Substitutions in a minibinder against Deferribacterales Hfq

The target is the RNA-binding protein Hfq from Deferribacterales, possibly a single domain of it.

Target sequence: MSLYAQLEFVYLQNASIKSVPLLFIMNNKERFRGRIVDFDQYTIITDDLGYKLSHSKRDIATIASVKNIIDIEYISKIYYQSNLGKRPKHLKPPMQDIFLNEVRKSKSPVTIYLRNGVKIKGNLIGFDDYTILLSYEDKQQLVYKSSVSTVHPIYQDGEIIKYDGE

Starting binder sequence: MTEQEELAEGSKELLRRKVKDPELSAENRERAKKIIAKLEEAQRLKDPEEKDKLMQEIFALMAQLTFLIGIQRQEDAAERQ

In silico complex, binder last:
Amino acid sequence: MSLYAQLEFVYLQNASIKSVPLLFIMNNKERFRGRIVDFDQYTIITDDLGYKLSHSKRDIATIASVKNIIDIEYISKIYYQSNLGKRPKHLKPPMQDIFLNEVRKSKSPVTIYLRNGVKIKGNLIGFDDYTILLSYEDKQQLVYKSSVSTVHPIYQDGEIIKYDGE
Amino acid sequence: MTEQEELAEGSKELLRRKVKDPELSAENRERAKKIIAKLEEAQRLKDPEEKDKLMQEIFALMAQLTFLIGIQRQEDAAERQ
Repeated sequence: MSLYAQLEFVYLQNASIKSVPLLFIMNNKERFRGRIVDFDQYTIITDDLGYKLSHSKRDIATIASVKNIIDIEYISKIYYQSNLGKRPKHLKPPMQDIFLNEVRKSKSPVTIYLRNGVKIKGNLIGFDDYTILLSYEDKQQLVYKSSVSTVHPIYQDGEIIKYDGE
Repeated sequence: MTEQEELAEGSKELLRRKVKDPELSAENRERAKKIIAKLEEAQRLKDPEEKDKLMQEIFALMAQLTFLIGIQRQEDAAERQ
């Protein structure tokens, strides 16, 4: 069990509490809308106008919202600032985590290329073991790392996945 | 009520649903009860530094409960097959 999946948990929990309408983009490029009513480490249960569906997280590439879901300054204070300095000296972070943290600190925009061919643009504002959180124009998008091909921190022609349907 | 306080109240409501869920093990329901108690303790704290430290522990416990519920659900599904 990974103890570092707290950003994903906070995103899903907050989206559920706030009843945020979301756009799910799947690894097969299908799209659907819904509000999160429950989740666990493997699945997310959504409701769309009374129509409940259960989704395996393995099938989800990214989740987009039209508003901020996480107070990233609060979570950064609790998760990244207080915990990263406490790691045992001999247990170094993976190189991917070092890279992602440098991108986050640089505040440079990124393009994320998903394995399904979708491009996403935004500012990397957080990450954990399984997910990356992007922000663009007061919108947040959660990206599953398993669906990512490349993270590119320079200028990009990127499609921003927006939630328009509300 | 601040956004953090609204999220704490919402988290308690979601956890209360877990406490009442007959499909969850007694152990997972008890874990949910203990997290609710810690949220109430955190809401009573006046020192922001102490409150933030306890909230960090609470987030970890809630994430752990989510993992354990997922394990339980997978095991229950396997037994039905």

All structures and binding outcomes described here are computational predictions rather than measurements.

The first design carries R17->M in binder helix 1, where the arginine has no stable contact with the target. The predicted effect is neutral, and the starting sequence remains the parent, the best design so far. Methionine finds no steady partner either, suggesting that this position contributes little to the interface.

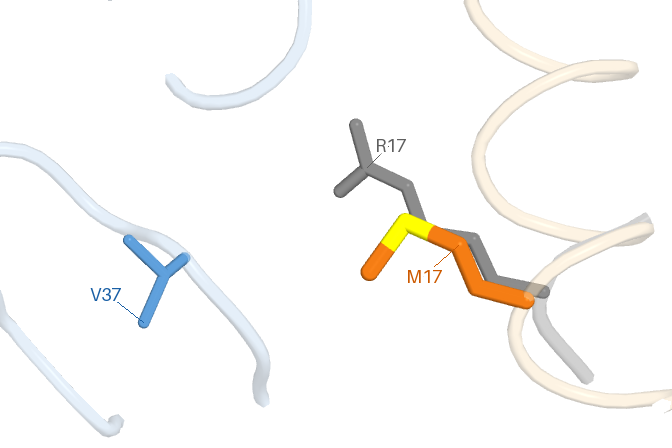
R17->M near target V37, with the old side chain in gray, the new one in orange and the target in blue. Each close-up shows one of several predicted models, with close polar atoms joined by dashes; some don't hold up in repeat predictions, and the text doesn't count them.

Q4->E/D52->L alters a helix 1 glutamine lying against target Y74 and a helix 3 aspartate salt-bridged to target K77. By the model, this design is more likely to bind, and it becomes the parent. E4 stays against Y74, L52 rests on K77 without the charge pair, and binder Q56 gains a hydrogen bond to the K77 backbone. Helix 3 may sit better as a result, but neither substitution can be credited alone.

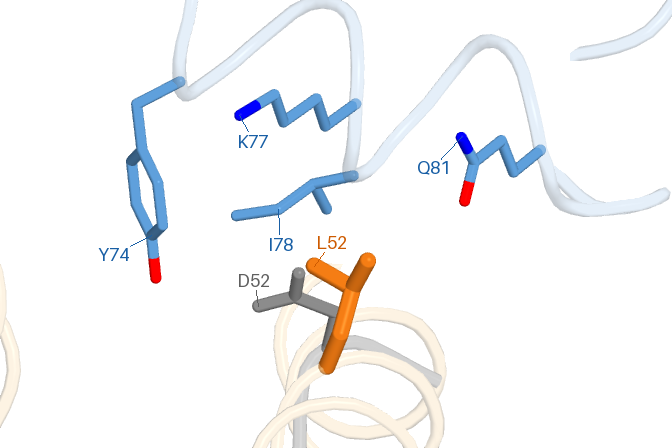
D52->L with target Y74, K77, I78 and Q81.

In K18->R/I69->R, the binder lysine being replaced pairs with target D38, while the isoleucine only grazes target D40. The predicted effect is strongly negative. R18 keeps the salt bridge and R69 has no lasting partner, but the binder shifts, losing its packing on target I17 and the contact between its F59 and target I78. Binder E3 also approaches the like-charged target D71. One or both arginines may be too bulky for the original fit.

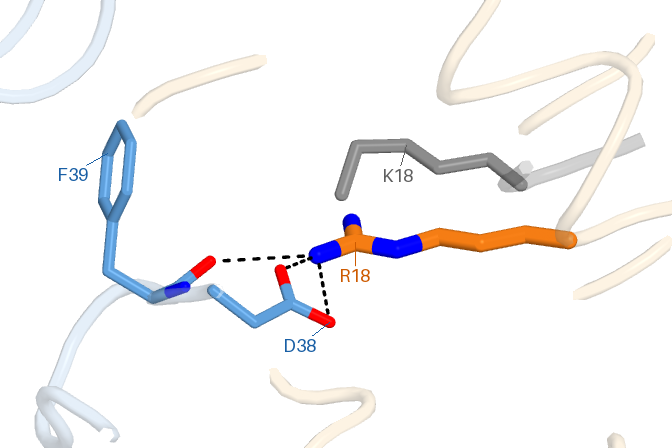
K18->R with target D38 and F39.

A63->S/F67->E changes two helix 3 residues: A63 touches target F9, and F67 lies against target Q41, with a backbone hydrogen bond to it. The modelled likelihood of binding is about the same, so the parent is kept. Both new side chains retain those neighbors, and binder T66 forms a backbone hydrogen bond with Q41. This patch appears to tolerate polar residues.

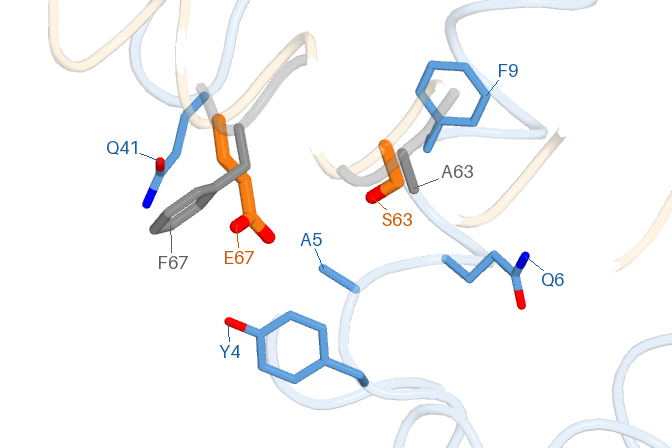
A63->S/F67->E with target Y4, A5, Q6, F9 and Q41.

Binder Q56 hydrogen-bonds to the target K77 backbone and contacts target I78 and Q81, while binder A60 meets target L84. With Q56->M/A60->W, the model finds binding much less likely. The binder cannot be placed reliably, so its new contacts are unknown. Methionine cannot donate the glutamine's hydrogen bond, and tryptophan may not fit in place of alanine; either could be responsible.

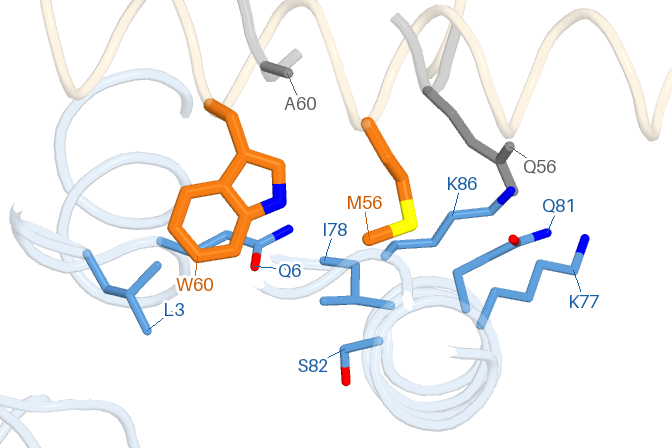
Q56->M/A60->W with target L3, Q6, K77, I78, Q81, S82 and K86.

M55->Y replaces a helix 3 methionine that only brushes target Y74 and I78. The prediction is essentially unchanged, and the substitution is not retained. Tyrosine makes fuller contact with I78, but binder Q56 parts from target Q81, which may offset any benefit.

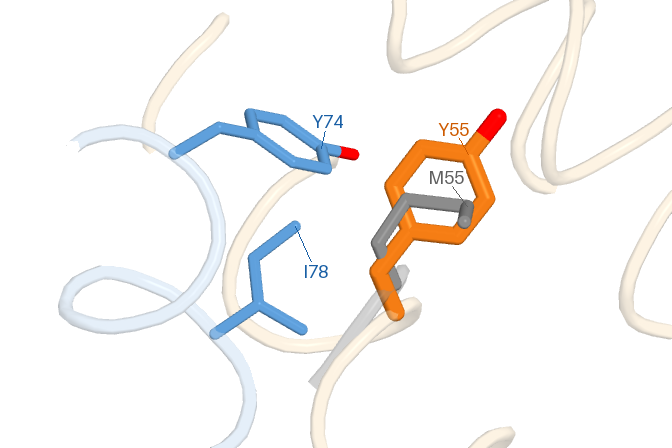
M55->Y with target Y74 and I78.

L52->E puts an acid where the parent's leucine rests on target K77. The predicted effect is neutral, and leucine stays. Glutamate forms a salt bridge with K77, while binder Q56 loses its hydrogen bond, and both it and binder F59 leave target I78. The charge pair seems to trade against nearby contacts, and leucine is apparently not essential here.

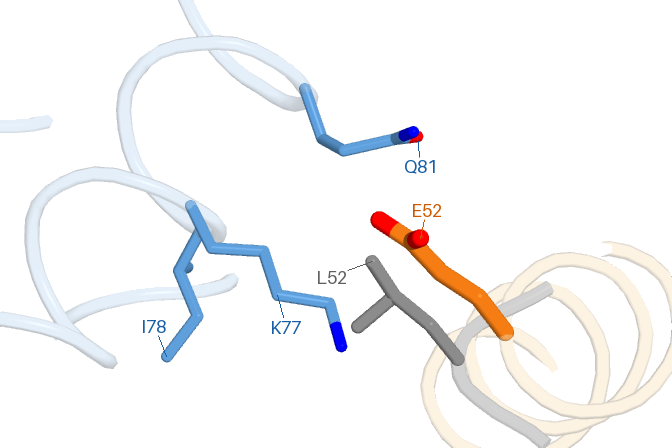
L52->E with target K77, I78 and Q81.

F67->Y adds a hydroxyl to the binder ring lying on target Q41. By the model, the design is about as likely to bind as the parent, which stands. Tyrosine keeps Q41 and also reaches target M1, though a contact with a potentially mobile chain end may be worth little.

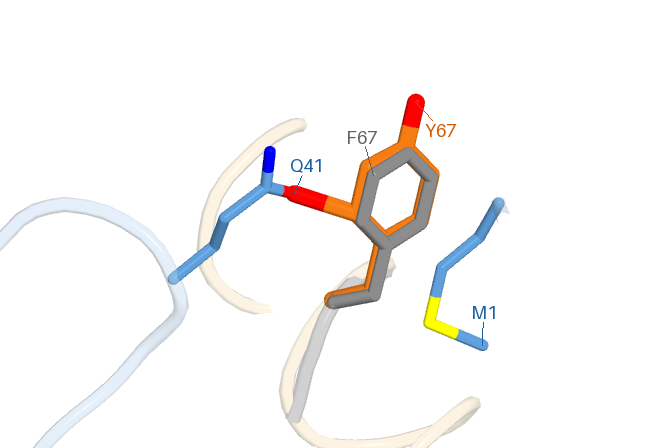
F67->Y with target M1 and Q41.

In helix 3, R73 forms salt bridges with target D38 and D40. For R73->N, the predicted effect is large and negative. Asparagine manages only a hydrogen bond to D40, and the binder moves, giving up contacts as distant as target Y74 and Q81. A long, positively charged side chain on this acidic strand probably holds the whole binder in register.

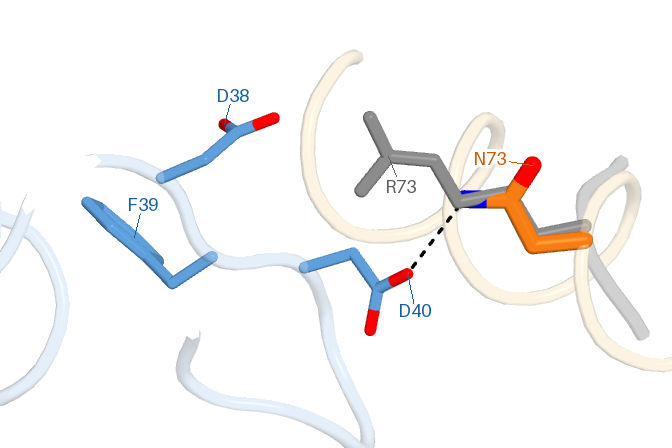
R73->N with target D38, F39 and D40.

F59->A removes a helix 3 ring that contacts target I78 and Y79. Predicted binding hardly changes, and the parent is retained. Alanine still touches Y79, though not I78, implying that the ring adds little net benefit in this hydrophobic site.

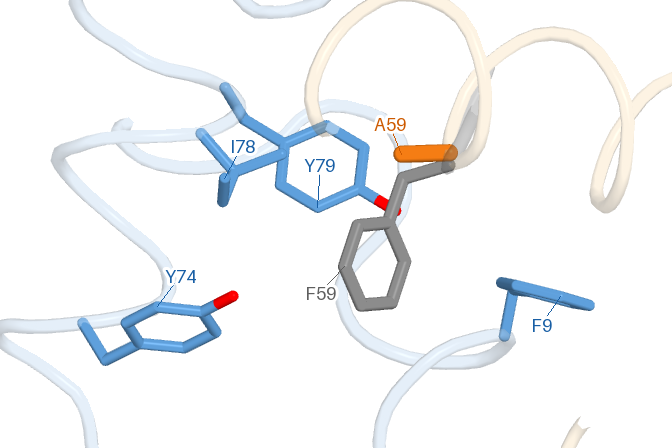
F59->A with target F9, Y74, I78 and Y79.

R73->H exchanges the arginine bridging target D38 and D40 for an imidazole side chain. This design is far less likely to bind, by the model, and no reliable arrangement of the complex emerges. Histidine is shorter and mostly uncharged at neutral pH, so it presumably lacks the reach and charge to hold both aspartates.

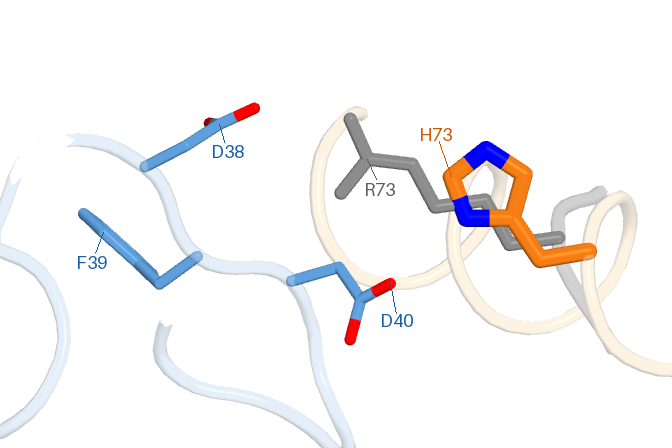
R73->H with target D38, F39 and D40.

E4->R/L14->V changes the helix 1 residues that lie against target Y74 and I17, respectively. The predicted effect is negative. R4 forms a salt bridge with target D71 instead, while the shorter V14 only skims target Q13 and I17. Looser packing at either site could outweigh the new charge pair, but the two effects cannot be separated.

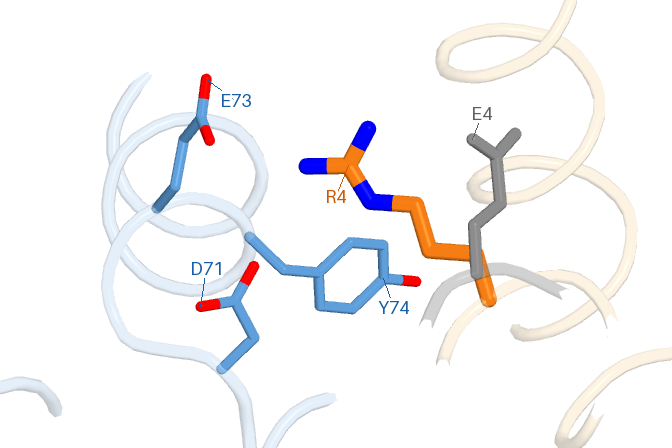
E4->R with target D71, E73 and Y74.

L14->R places a charge where the binder leucine meets target I17. The model makes binding much less likely, and the parent again stands. R14 pairs with target D38, while binder A63 leaves target F9 and binder Q56 loses its hydrogen bond. Arginine probably suits the nonpolar I17 poorly, and it may compete with binder K18 and R73 for D38.

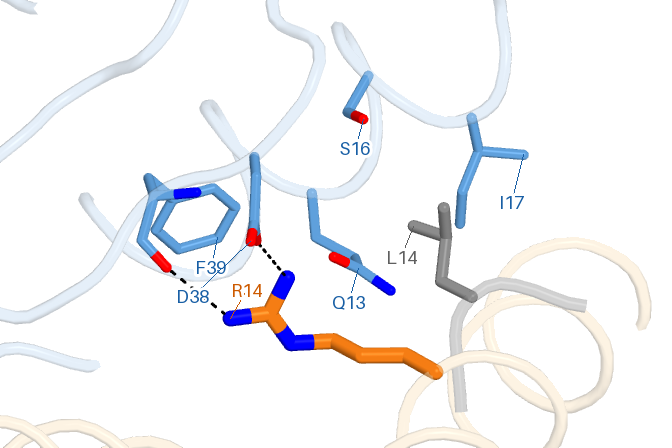
L14->R with target Q13, S16, I17, D38 and F39.

F67->R introduces a long, charged side chain in place of the ring against target Q41. Here the predicted effect is positive, and the design becomes the parent. R67 still lies along Q41, and binder T66 gains a backbone hydrogen bond to that residue. The same bond appears in the neutral A63->S/F67->E design, so contacts alone do not explain the gain. Positive charge near the target's acidic strand may help.

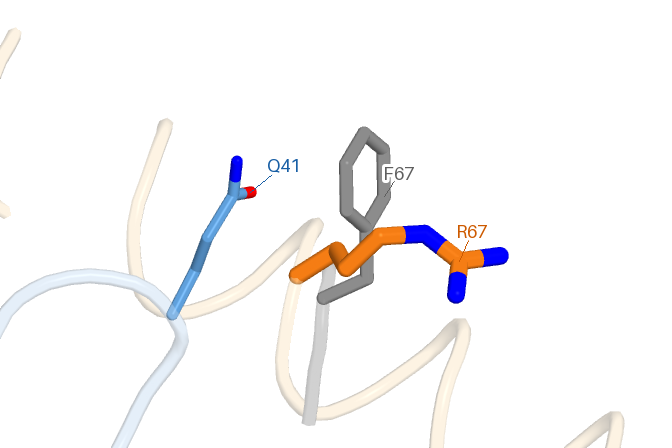
F67->R with target Q41.

A63->T/R73->E enlarges a binder alanine that now touches target Q6 and F9, and reverses the charge facing target D38 and D40. The predicted effect is strongly negative, with no dependable placement of the binder. Repulsion between E73 and the aspartates would agree with the other substitutions at position 73, although crowding by threonine cannot be excluded.

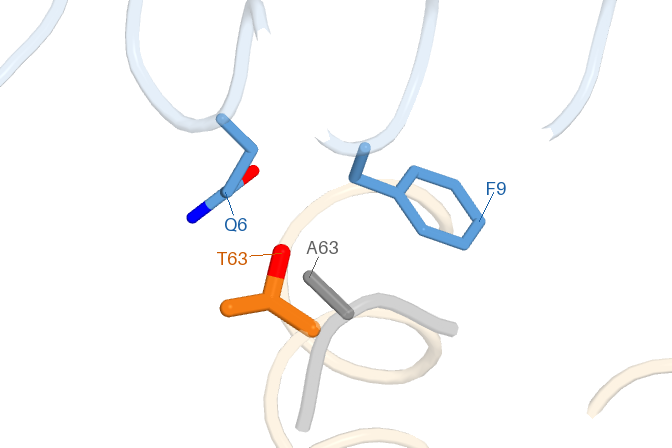
A63->T laid onto the parent's pose, with target Q6 and F9.

Near the start of helix 1, E3->L replaces a glutamate that pairs with target K18 and touches target D71. By the model, binding is about equally likely, and glutamate is kept. Leucine retains the D71 contact without the salt bridge. That bridge may be worth little, or its loss may be balanced by removing an acid from beside D71.

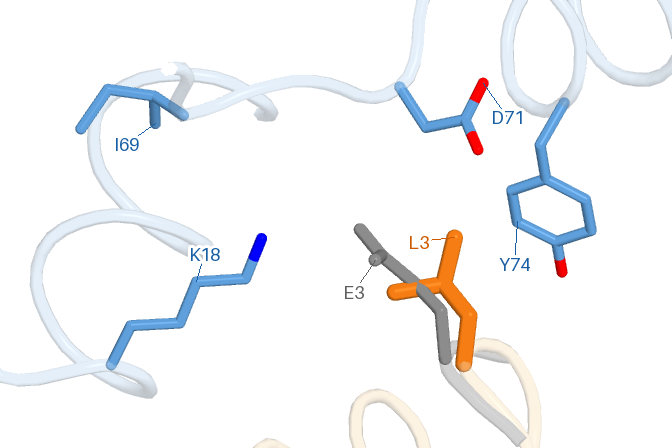
E3->L with target K18, I69, D71 and Y74.

F59->I puts a branched aliphatic side chain where the parent's ring contacts target F9, I78 and Y79. The design is more likely to bind, by the model, and is carried forward. I59 settles against Q6, F9 and V10 on the target's N-terminal helix, while binder L14 loses contact with target I17. Isoleucine plausibly fits this helical surface better than a flat ring and fills space that alanine cannot.

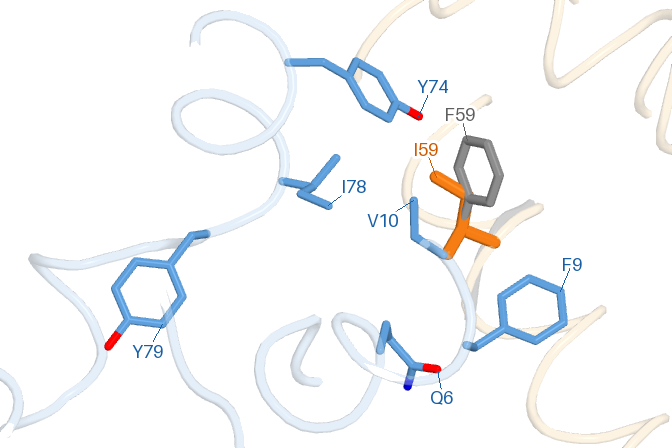
F59->I with target Q6, F9, V10, Y74, I78 and Y79.

The best design overall carries Q4->E/D52->L/F59->I/F67->R. Its interface is confidently predicted, and by the model it is far more likely to bind than the starting sequence.

Final binder sequence: MTEEEELAEGSKELLRRKVKDPELSAENRERAKKIIAKLEEAQRLKDPEEKLKLMQEIIALMAQLTRLIGIQRQEDAAERQ

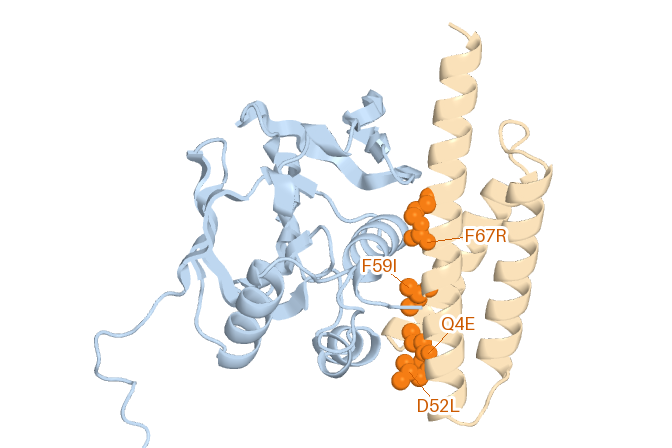
The final complex, with the target in pale blue, the binder in pale orange and the substituted side chains as orange spheres.

The predictions favor a binder that meets the target's acidic strand with positive charge, above all R73 across target D38 and D40, supported by binder K18. They also favor compact nonpolar packing around target F9, supplied by binder I59, M62 and A63. Along target residues 39 to 42, binder T66, R67 and Q74 extend the interface, with arginine the best residue tried at position 67. Binder E4 and L52, favored as a pair, cover target Y74 and K77, while binder S11 hydrogen-bonds to target Q13.

Binder positions 3, 17, 52 and 55 appear to allow some variation, and an added salt bridge does not by itself improve predicted binding. The predictions disfavor short or uncharged replacements for R73, and probably acidic ones, as well as arginine in place of L14. They also disfavor K18->R/I69->R, Q56->M/A60->W and E4->R/L14->V, although the cost in each pair cannot be assigned to one substitution.